Nanobody variants against Veillonella ThiS

The surface covered by the starting nanobody ran across a hydrophobic patch on the target's strands, the adjoining loops and a small helical segment, with charged side chains around its edges. The target was the sulfur carrier protein ThiS from Veillonella. All structures and effects on binding described here were computed, and none was measured at the bench.

Target sequence: MEIIVNGESKLVVSNQLSVILDALGYTGKRFVVELNGVIISKETYTTTVLTAADRLEIVSFVGGG

Starting nanobody: QVQLQESGGGLVQAGGSLRLSCAASGTISDFVEVGWYRQAPGKEREFVAAIVANRYLQYADSVKGRFTISRDNAKNTVYLQMNSLKPEDTAVYYCAVGDEYTGLAEDIDYWGQGTQVTVSS

Predicted structure:
């Protein structure tokens, strides 16, 4: 399915947020995820399900790795 | 190393207001979560409010509409304005910073020493 990540269309093979973040290289700490204007707690990454055309904004803090 | 020092706690009657302050020795804008947690006697430390990624304000449902988190980056200080206080708000309030946002106390990296808030009926 196709979603929008930081303003750019991405083709993903999973609808689970935790899996999508891993595939995009967002692991560990020092980032936050906004889904369709709503900040998502890391506690719920494994239970958050996306649909086509959903918008992810991922904000990374520089130097964290 | 970041050191956090809370102030502004005290005894107040139900319906009253208090403003908590947290002065930090390090740069609070470098943290993913900057906020407030509280612990009542015999209970676990619970989330109250946070500024996430320097822009997103998050509140526990029990305090929405009554508490307001804010900060002053020039003074490296975070605030919690507590209005319409209830006896159930009685707790030690802790300033907290962390490198991730979960809303869980176990994921916080640095804590203040705590300030007591007591709300009498």
């Amino acid at each position: 399915m196709e979603i929008i990540v930081n303003g750019e269309s991405k083709l993903v093979v999973s609808n689970q947020l935790s899996v999508i973040l891993d595939a995009l290289g967002y692991t560990g700490k020092r980032f936050v995820v906004e889904l369709n204007g709503v900040i998502i707690s890391k506690e719920t990454y494994t239970t958050t399900v996306l649909t086509a055309a959903d918008r992810l904004e991922i904000v990374s803090f520089v130097g964290g790795g | 190393q970041v050191q956090l020092q809370e102030s502004g706690g005290g005894l107040v009657q139900a319906g009253g207001s208090l403003r908590l302050s947290c002065a930090a020795s390090g740069t609070i804008s470098d943290f993913v979560e900057v906020g407030w947690y509280r612990q009542a006697p015999g209970k676990e430390r619970e989330f109250v409010a946070a500024i996430v990624a320097n822009r997103y304000l998050q509140y526990a449902d029990s305090v929405k509409g009554r508490f307001t988190i804010s900060r002053d980056n020039a003074k490296n200080t975070v605030y919690l304005q507590m209005n319409s206080l209830k006896p159930e708000d009685t707790a030690v309030y802790y300033c907290a910073v962390g490198d991730e946002y979960t809303g869980l106390a176990e994921d916080i990296d640095y804590w203040g020493q705590g300030t007591q808030v007591t709300v009498s009926s």

Numbering runs sequentially along each chain rather than by an antibody scheme. Swaps always refer to the binder, and each variant was compared with the parent sequence, the best design up to that point.

Variant 1. Y56V+D99N changed CDR2 and CDR3. Binder Y56 had hydrogen-bonded to target E34 and rested against E34 and I39. Binder D99 had lain along target K29 and R30, holding R30 through a salt bridge and a backbone-to-backbone hydrogen bond. The double swap was predicted to compromise affinity, and no reliable pose emerged. Valine has less reach than tyrosine and asparagine lacks the charge for a salt bridge, so either could have been responsible.

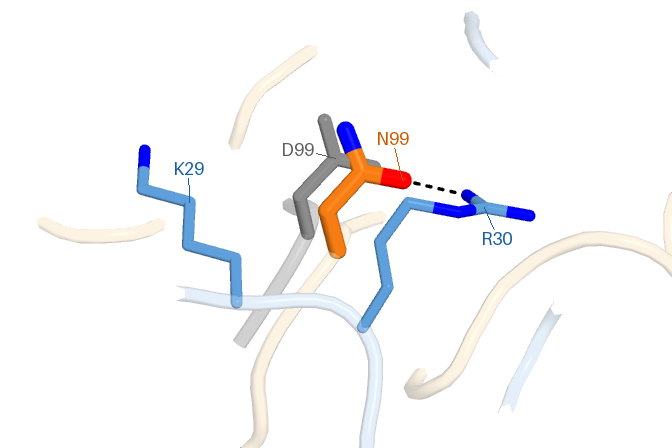
D99N beside target K29 and R30, with the old side chain gray, the new one orange and target residues blue. Throughout, dashed lines are the polar contacts of just the one model drawn; the discussion ignores those that don't recur across predictions.

Variant 2. Y101W+G103R+L104M altered CDR3. Binder Y101 had sat against target I39 and S41, its backbone bonded to that of K42. Binder G103 had made no lasting contact, and L104 had leaned on target E43. The swaps had essentially no effect on predicted binding, and the parent sequence stayed. W101 kept the tyrosine's contacts, R103 only grazed target E43, and M104 lost steady contact. Binder V52 shifted from target V32 to I39, while binder T102 traded its backbone bond to target S41 for packing on K42. These gains and losses may have cancelled.

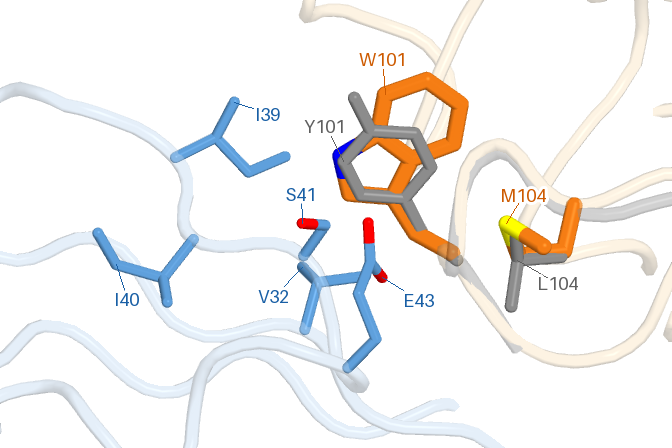
Y101W and L104M with target V32, I39, I40, S41 and E43.

Variant 3. D30S+V32L+A53P touched CDR1 and CDR2. Binder D30 had made a backbone hydrogen bond to target R30, binder V32 had nestled against target R30 and F61, and binder A53 against target V32 and F61. In the prediction, this binder bound far more weakly than the parent sequence and had no trustworthy placement. Leucine's different branching or proline's rigid backbone may have spoiled the fit around target F61, though the serine could not be cleared.

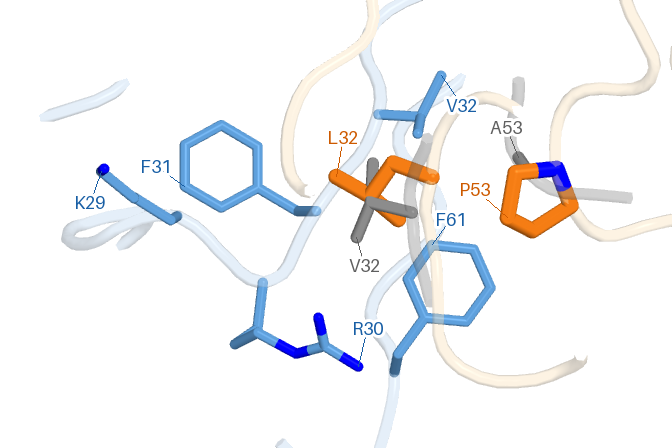
V32L and A53P with target K29, R30, F31, V32 and F61.

Variant 4. V32Q+Y101A replaced the binder valine against target R30 and F61 and the tyrosine against target I39 and S41. The change sharply decreased predicted affinity, leaving the pose uncertain. A polar amide beside a phenyl ring and the removal of an aromatic side chain probably cost hydrophobic packing in separate parts of the site.

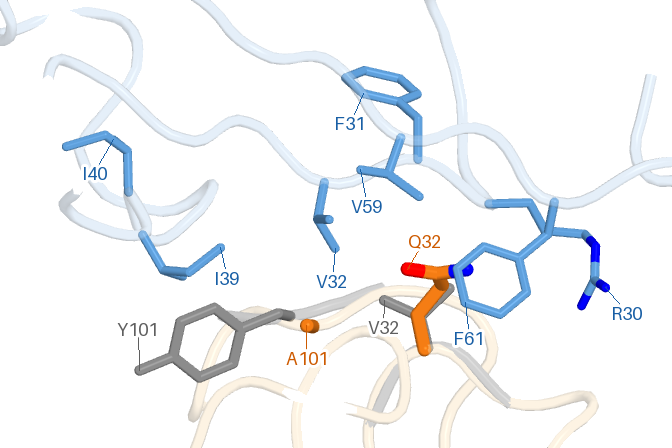
Y101A and V32Q laid onto the parent's pose, with target R30, F31, V32, I39, I40, V59 and F61.

Variant 5. F31S+V52F+A53D changed binder F31, which had just brushed target F61, along with V52 and A53, both of which had contacted target V32. Introducing them gave a steep decline in modelled binding and no dependable complex. Aspartate would put a charge against the nonpolar target V32 and F61, and phenylalanine might crowd the space a valine had filled. The variant did not separate these possibilities from the loss of binder F31.

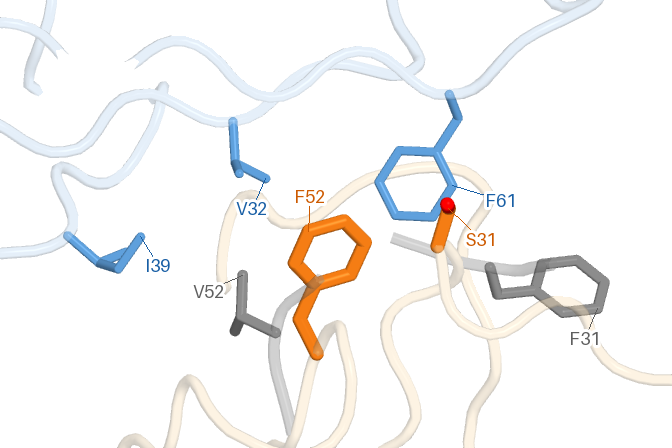
V52F and F31S superposed on the parent's pose, near target V32, I39 and F61.

Variant 6. D30S+V32I+L104N altered the binder's contacts with target R30, F61 and, through L104, E43. The combination was expected to lower affinity, and its docking was unresolved. Isoleucine is only a methylene larger than valine, so suspicion fell more readily on the lost aspartate or the polar replacement for leucine, but this was only inference.

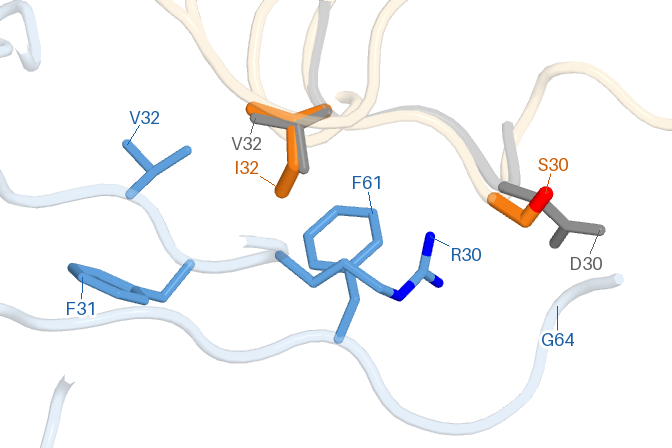
V32I and D30S with target R30, F31, V32, F61 and G64.

Variant 7. D99G+Y101N replaced the CDR3 residues that had paired with the backbones of target R30 and K42. The pair severely compromised predicted affinity, and no convincing pose remained. Backbone bonds do not need a particular side chain, but the salt bridge and aromatic packing had probably held the loop in position to make them.

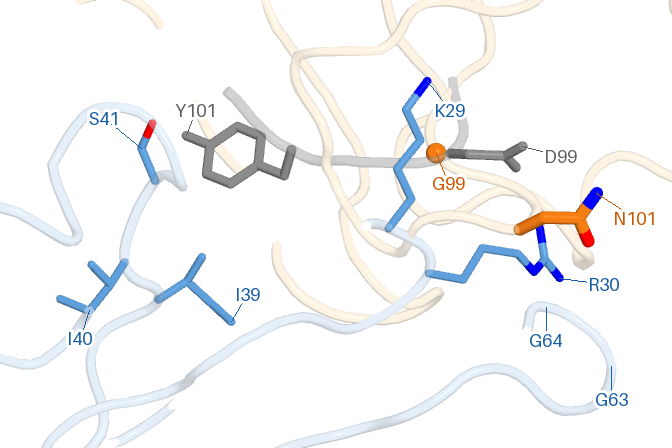
Y101N and D99G laid onto the parent's pose, with target K29, R30, I39, I40 and S41.

Variant 8. Y56N+D99E+Y101T exchanged both binder tyrosines that had touched target I39, plus the aspartate paired with target R30. The swaps greatly weakened computed binding, and the binder could not be placed with confidence. Because glutamate preserved the charge, the likelier cause was replacing the rings around target I39 with small polar groups.

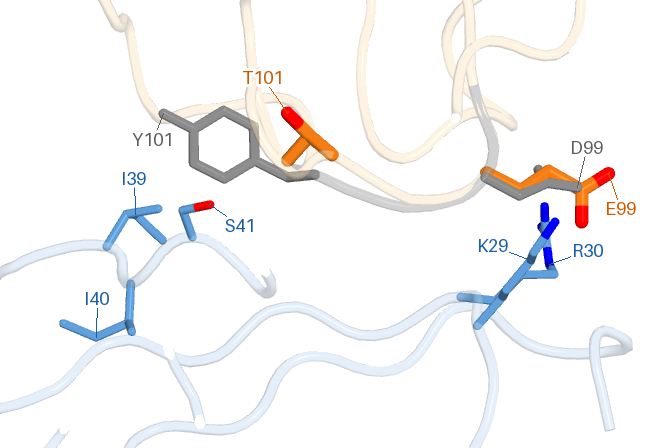
Y101T and D99E overlaid on the parent's pose, with target K29, R30, I39, I40 and S41.

Variant 9. Y56L+D99G again changed the binder residues facing target E34 and I39 and target K29 and R30. This binder was predicted to bind much more weakly than the parent sequence, with no settled orientation. Leucine kept hydrophobic character but not a flat ring, while glycine removed the charge and probably loosened CDR3.

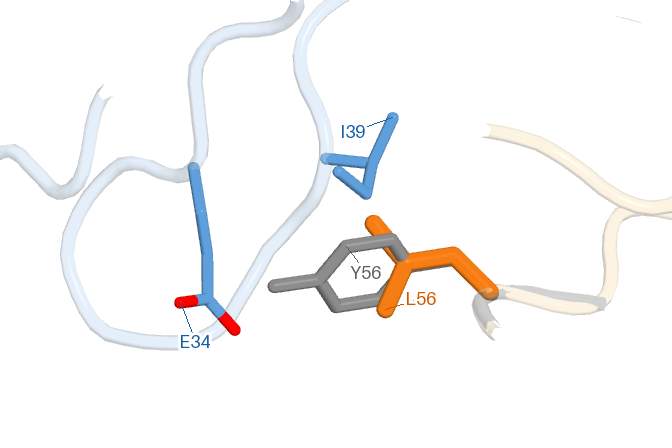
Y56L laid onto the parent's pose, beside target E34 and I39.

Variant 10. D99T+D109P replaced the binder aspartate bridged to target R30 and another that had only skimmed target K29. The change decreased modelled affinity and left the binding mode in doubt. Removing both acids beside a basic loop was a plausible cause, although proline may also have distorted the base of CDR3.

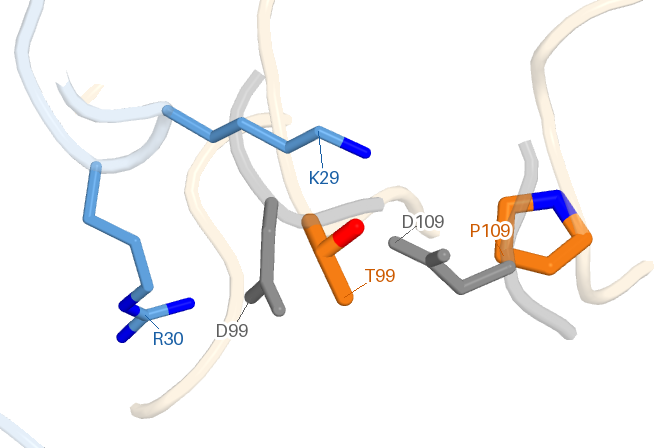
D99T and D109P with target K29 and R30.

Variant 11. E100Y+Y101W changed neighbours in CDR3. Binder E100 had lain against target K29 and K42, forming a salt bridge with K42, and Y101 had covered target I39 and S41. The result was a predicted decline in binding, without a credible pose. Since W101 had kept its contacts in variant 2, the lost charge between the target lysines was the stronger suspect.

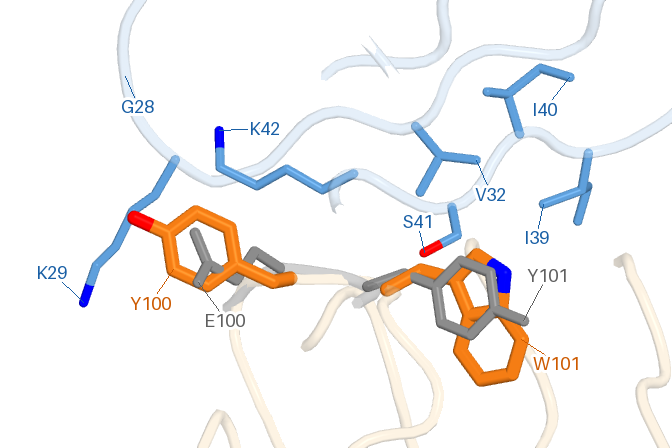
Y101W and E100Y with target G28, K29, V32, I39, I40, S41 and K42.

Variant 12. Y101W+L104M swapped the binder tyrosine on target I39 and S41 and the leucine on target E43. The pair was expected to raise affinity and became the parent sequence. W101 retained the packing and the backbone bond to target K42, and M104 rested on target E43. The contact partners were unchanged and so did not explain the gain, though a broader ring or a more pliable side chain may have fitted better. Variant 2 had differed only by G103R, so that arginine apparently offset the benefit in this background.

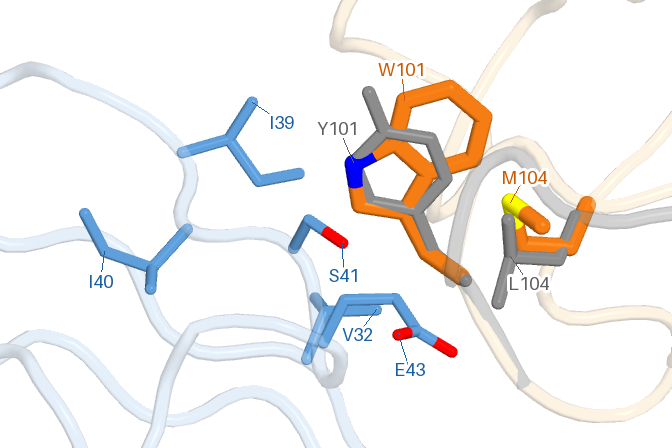
Y101W and L104M shown against target V32, I39, I40, S41 and E43.

Variant 13. F31W+E100Y changed the binder phenylalanine at the fringe of target F61 and the glutamate paired with target K42. The swaps compromised predicted affinity and gave no reliable structure for the complex. E100Y had now featured in both this decline and that of variant 11, which pointed again to the salt bridge, although the bulkier W31 could have contributed.

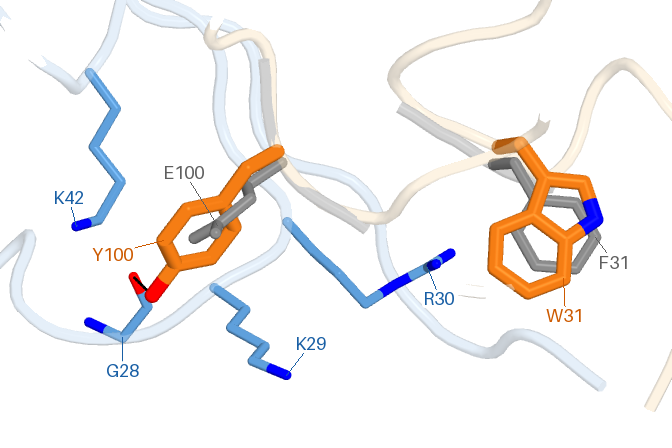
E100Y and F31W with target G28, K29, R30 and K42.

Variant 14. D30N+Y56F+D99T altered both binder aspartates that had contacted target R30 and the tyrosine bonded to target E34. The combination weakened modelled binding by a wide margin, and the pose was unreliable. Phenylalanine kept a ring and gave up only the hydroxyl, so neutralizing the acids near target R30 seemed the larger disturbance, though none of the swaps was isolated.

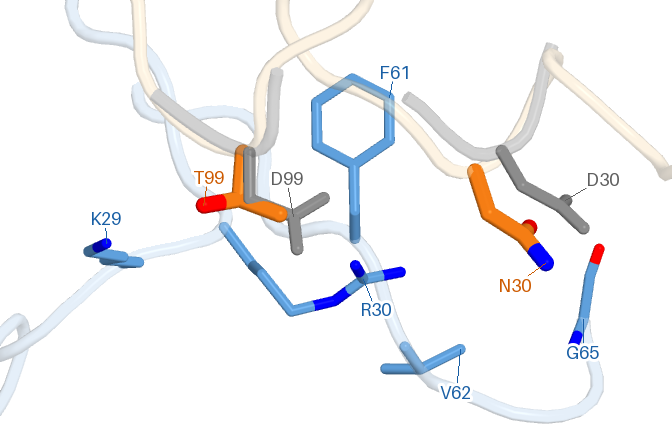
D99T and D30N with target K29, R30, F61, V62 and G65.

Variant 15. E33Q+G103R changed a CDR1 and a CDR3 residue, neither of which had touched the target consistently. This binder was predicted to bind more strongly than the parent sequence and replaced it. Q33 still made no steady contact, but R103 formed a backbone hydrogen bond to target E43. Binder T102 exchanged its backbone bond to target S41 for a hydrogen bond to E43, and binder D109 gained a salt bridge with target K29. This sequence differed from variant 2 only by E33Q, so the glutamine evidently mattered, perhaps because removing its predecessor's charge let the loops settle differently.

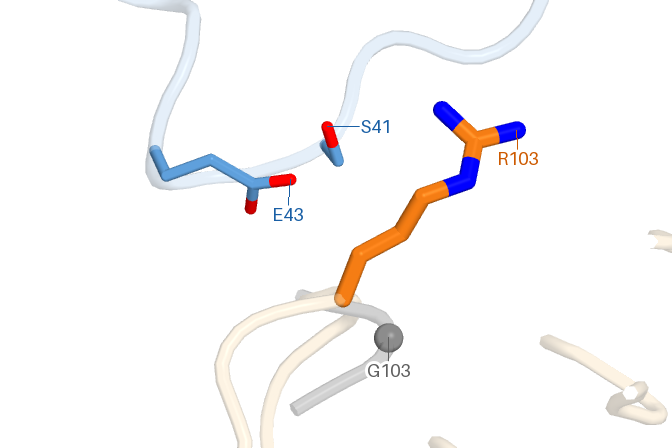
G103R with target S41 and E43.

Variant 16. V32I+Y56W+D99E changed the binder valine against target R30 and F61, the tyrosine on target E34 and I39, and the aspartate paired with target R30. The change increased predicted affinity and was carried forward. I32 extended its packing to target F31 and V32. W56 lost the hydrogen bond to target E34 but still covered E34 and I39 and also reached target V32. E99 preserved the aspartate's contacts, including the salt bridge. Fuller coverage of the hydrophobic patch probably helped, although no single swap could be credited. V32I and D99E had appeared in variants 6 and 8, so those declines likely reflected the accompanying swaps or the earlier background.

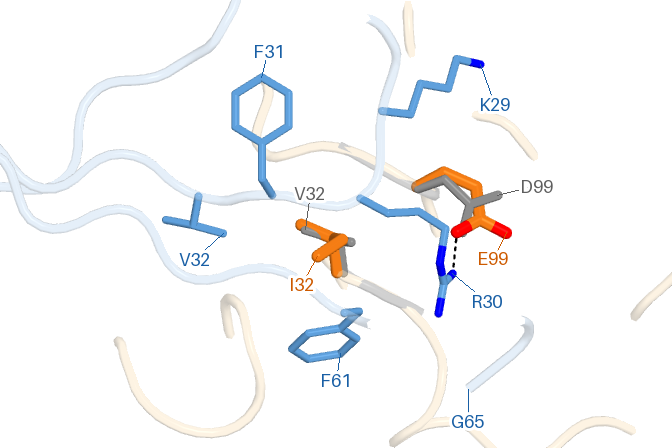
V32I and D99E with target K29, R30, F31, V32, F61 and G65.

Variant 16 was the best design overall, carrying V32I+E33Q+Y56W+D99E+Y101W+G103R+L104M. Its interface was modelled with confidence, and its predicted binding was far better than that of the starting nanobody.

Final nanobody: QVQLQESGGGLVQAGGSLRLSCAASGTISDFIQVGWYRQAPGKEREFVAAIVANRWLQYADSVKGRFTISRDNAKNTVYLQMNSLKPEDTAVYYCAVGEEWTRMAEDIDYWGQGTQVTVSS

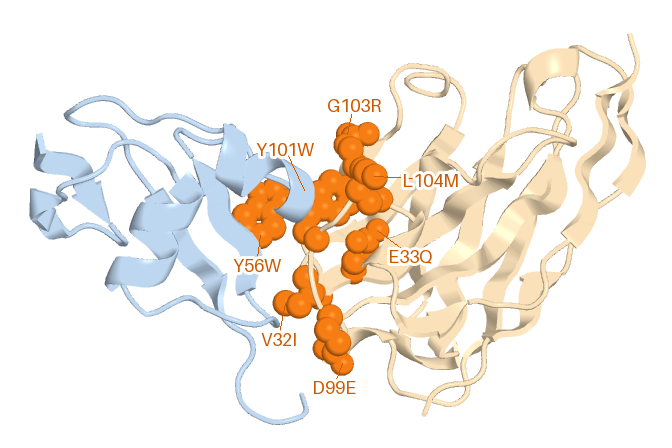
The whole final complex, with the target pale blue, the binder pale orange and side chains that differ from the start as orange spheres.

The predictions favored hydrophobic cover over target F31, V32, I39 and F61. In the binder this meant a beta-branched residue at 32, compact nonpolar residues at 52 and 53, and large aromatics at 56 and 101, with tryptophan at both in the best design. The hydrogen bond to target E34 proved dispensable.

At the basic rim, the predictions favored acids: aspartate or glutamate at binder 99 for target R30, glutamate at 100 for target K42, and aspartate at 109 for target K29. Binder D30, E99 and W101 supplied backbone hydrogen bonds to target R30 and K42. Binder T102, R103 and M104 gathered around target E43, with the arginine paying off only alongside a neutral Q33.

Predicted binding fell in every variant that removed the acid at binder 30, 99, 100 or 109, removed the ring at 56 or 101, or put a polar or charged residue at 32 or 53. Those changes are the ones to avoid, with the caution that each was tried only in combination with others.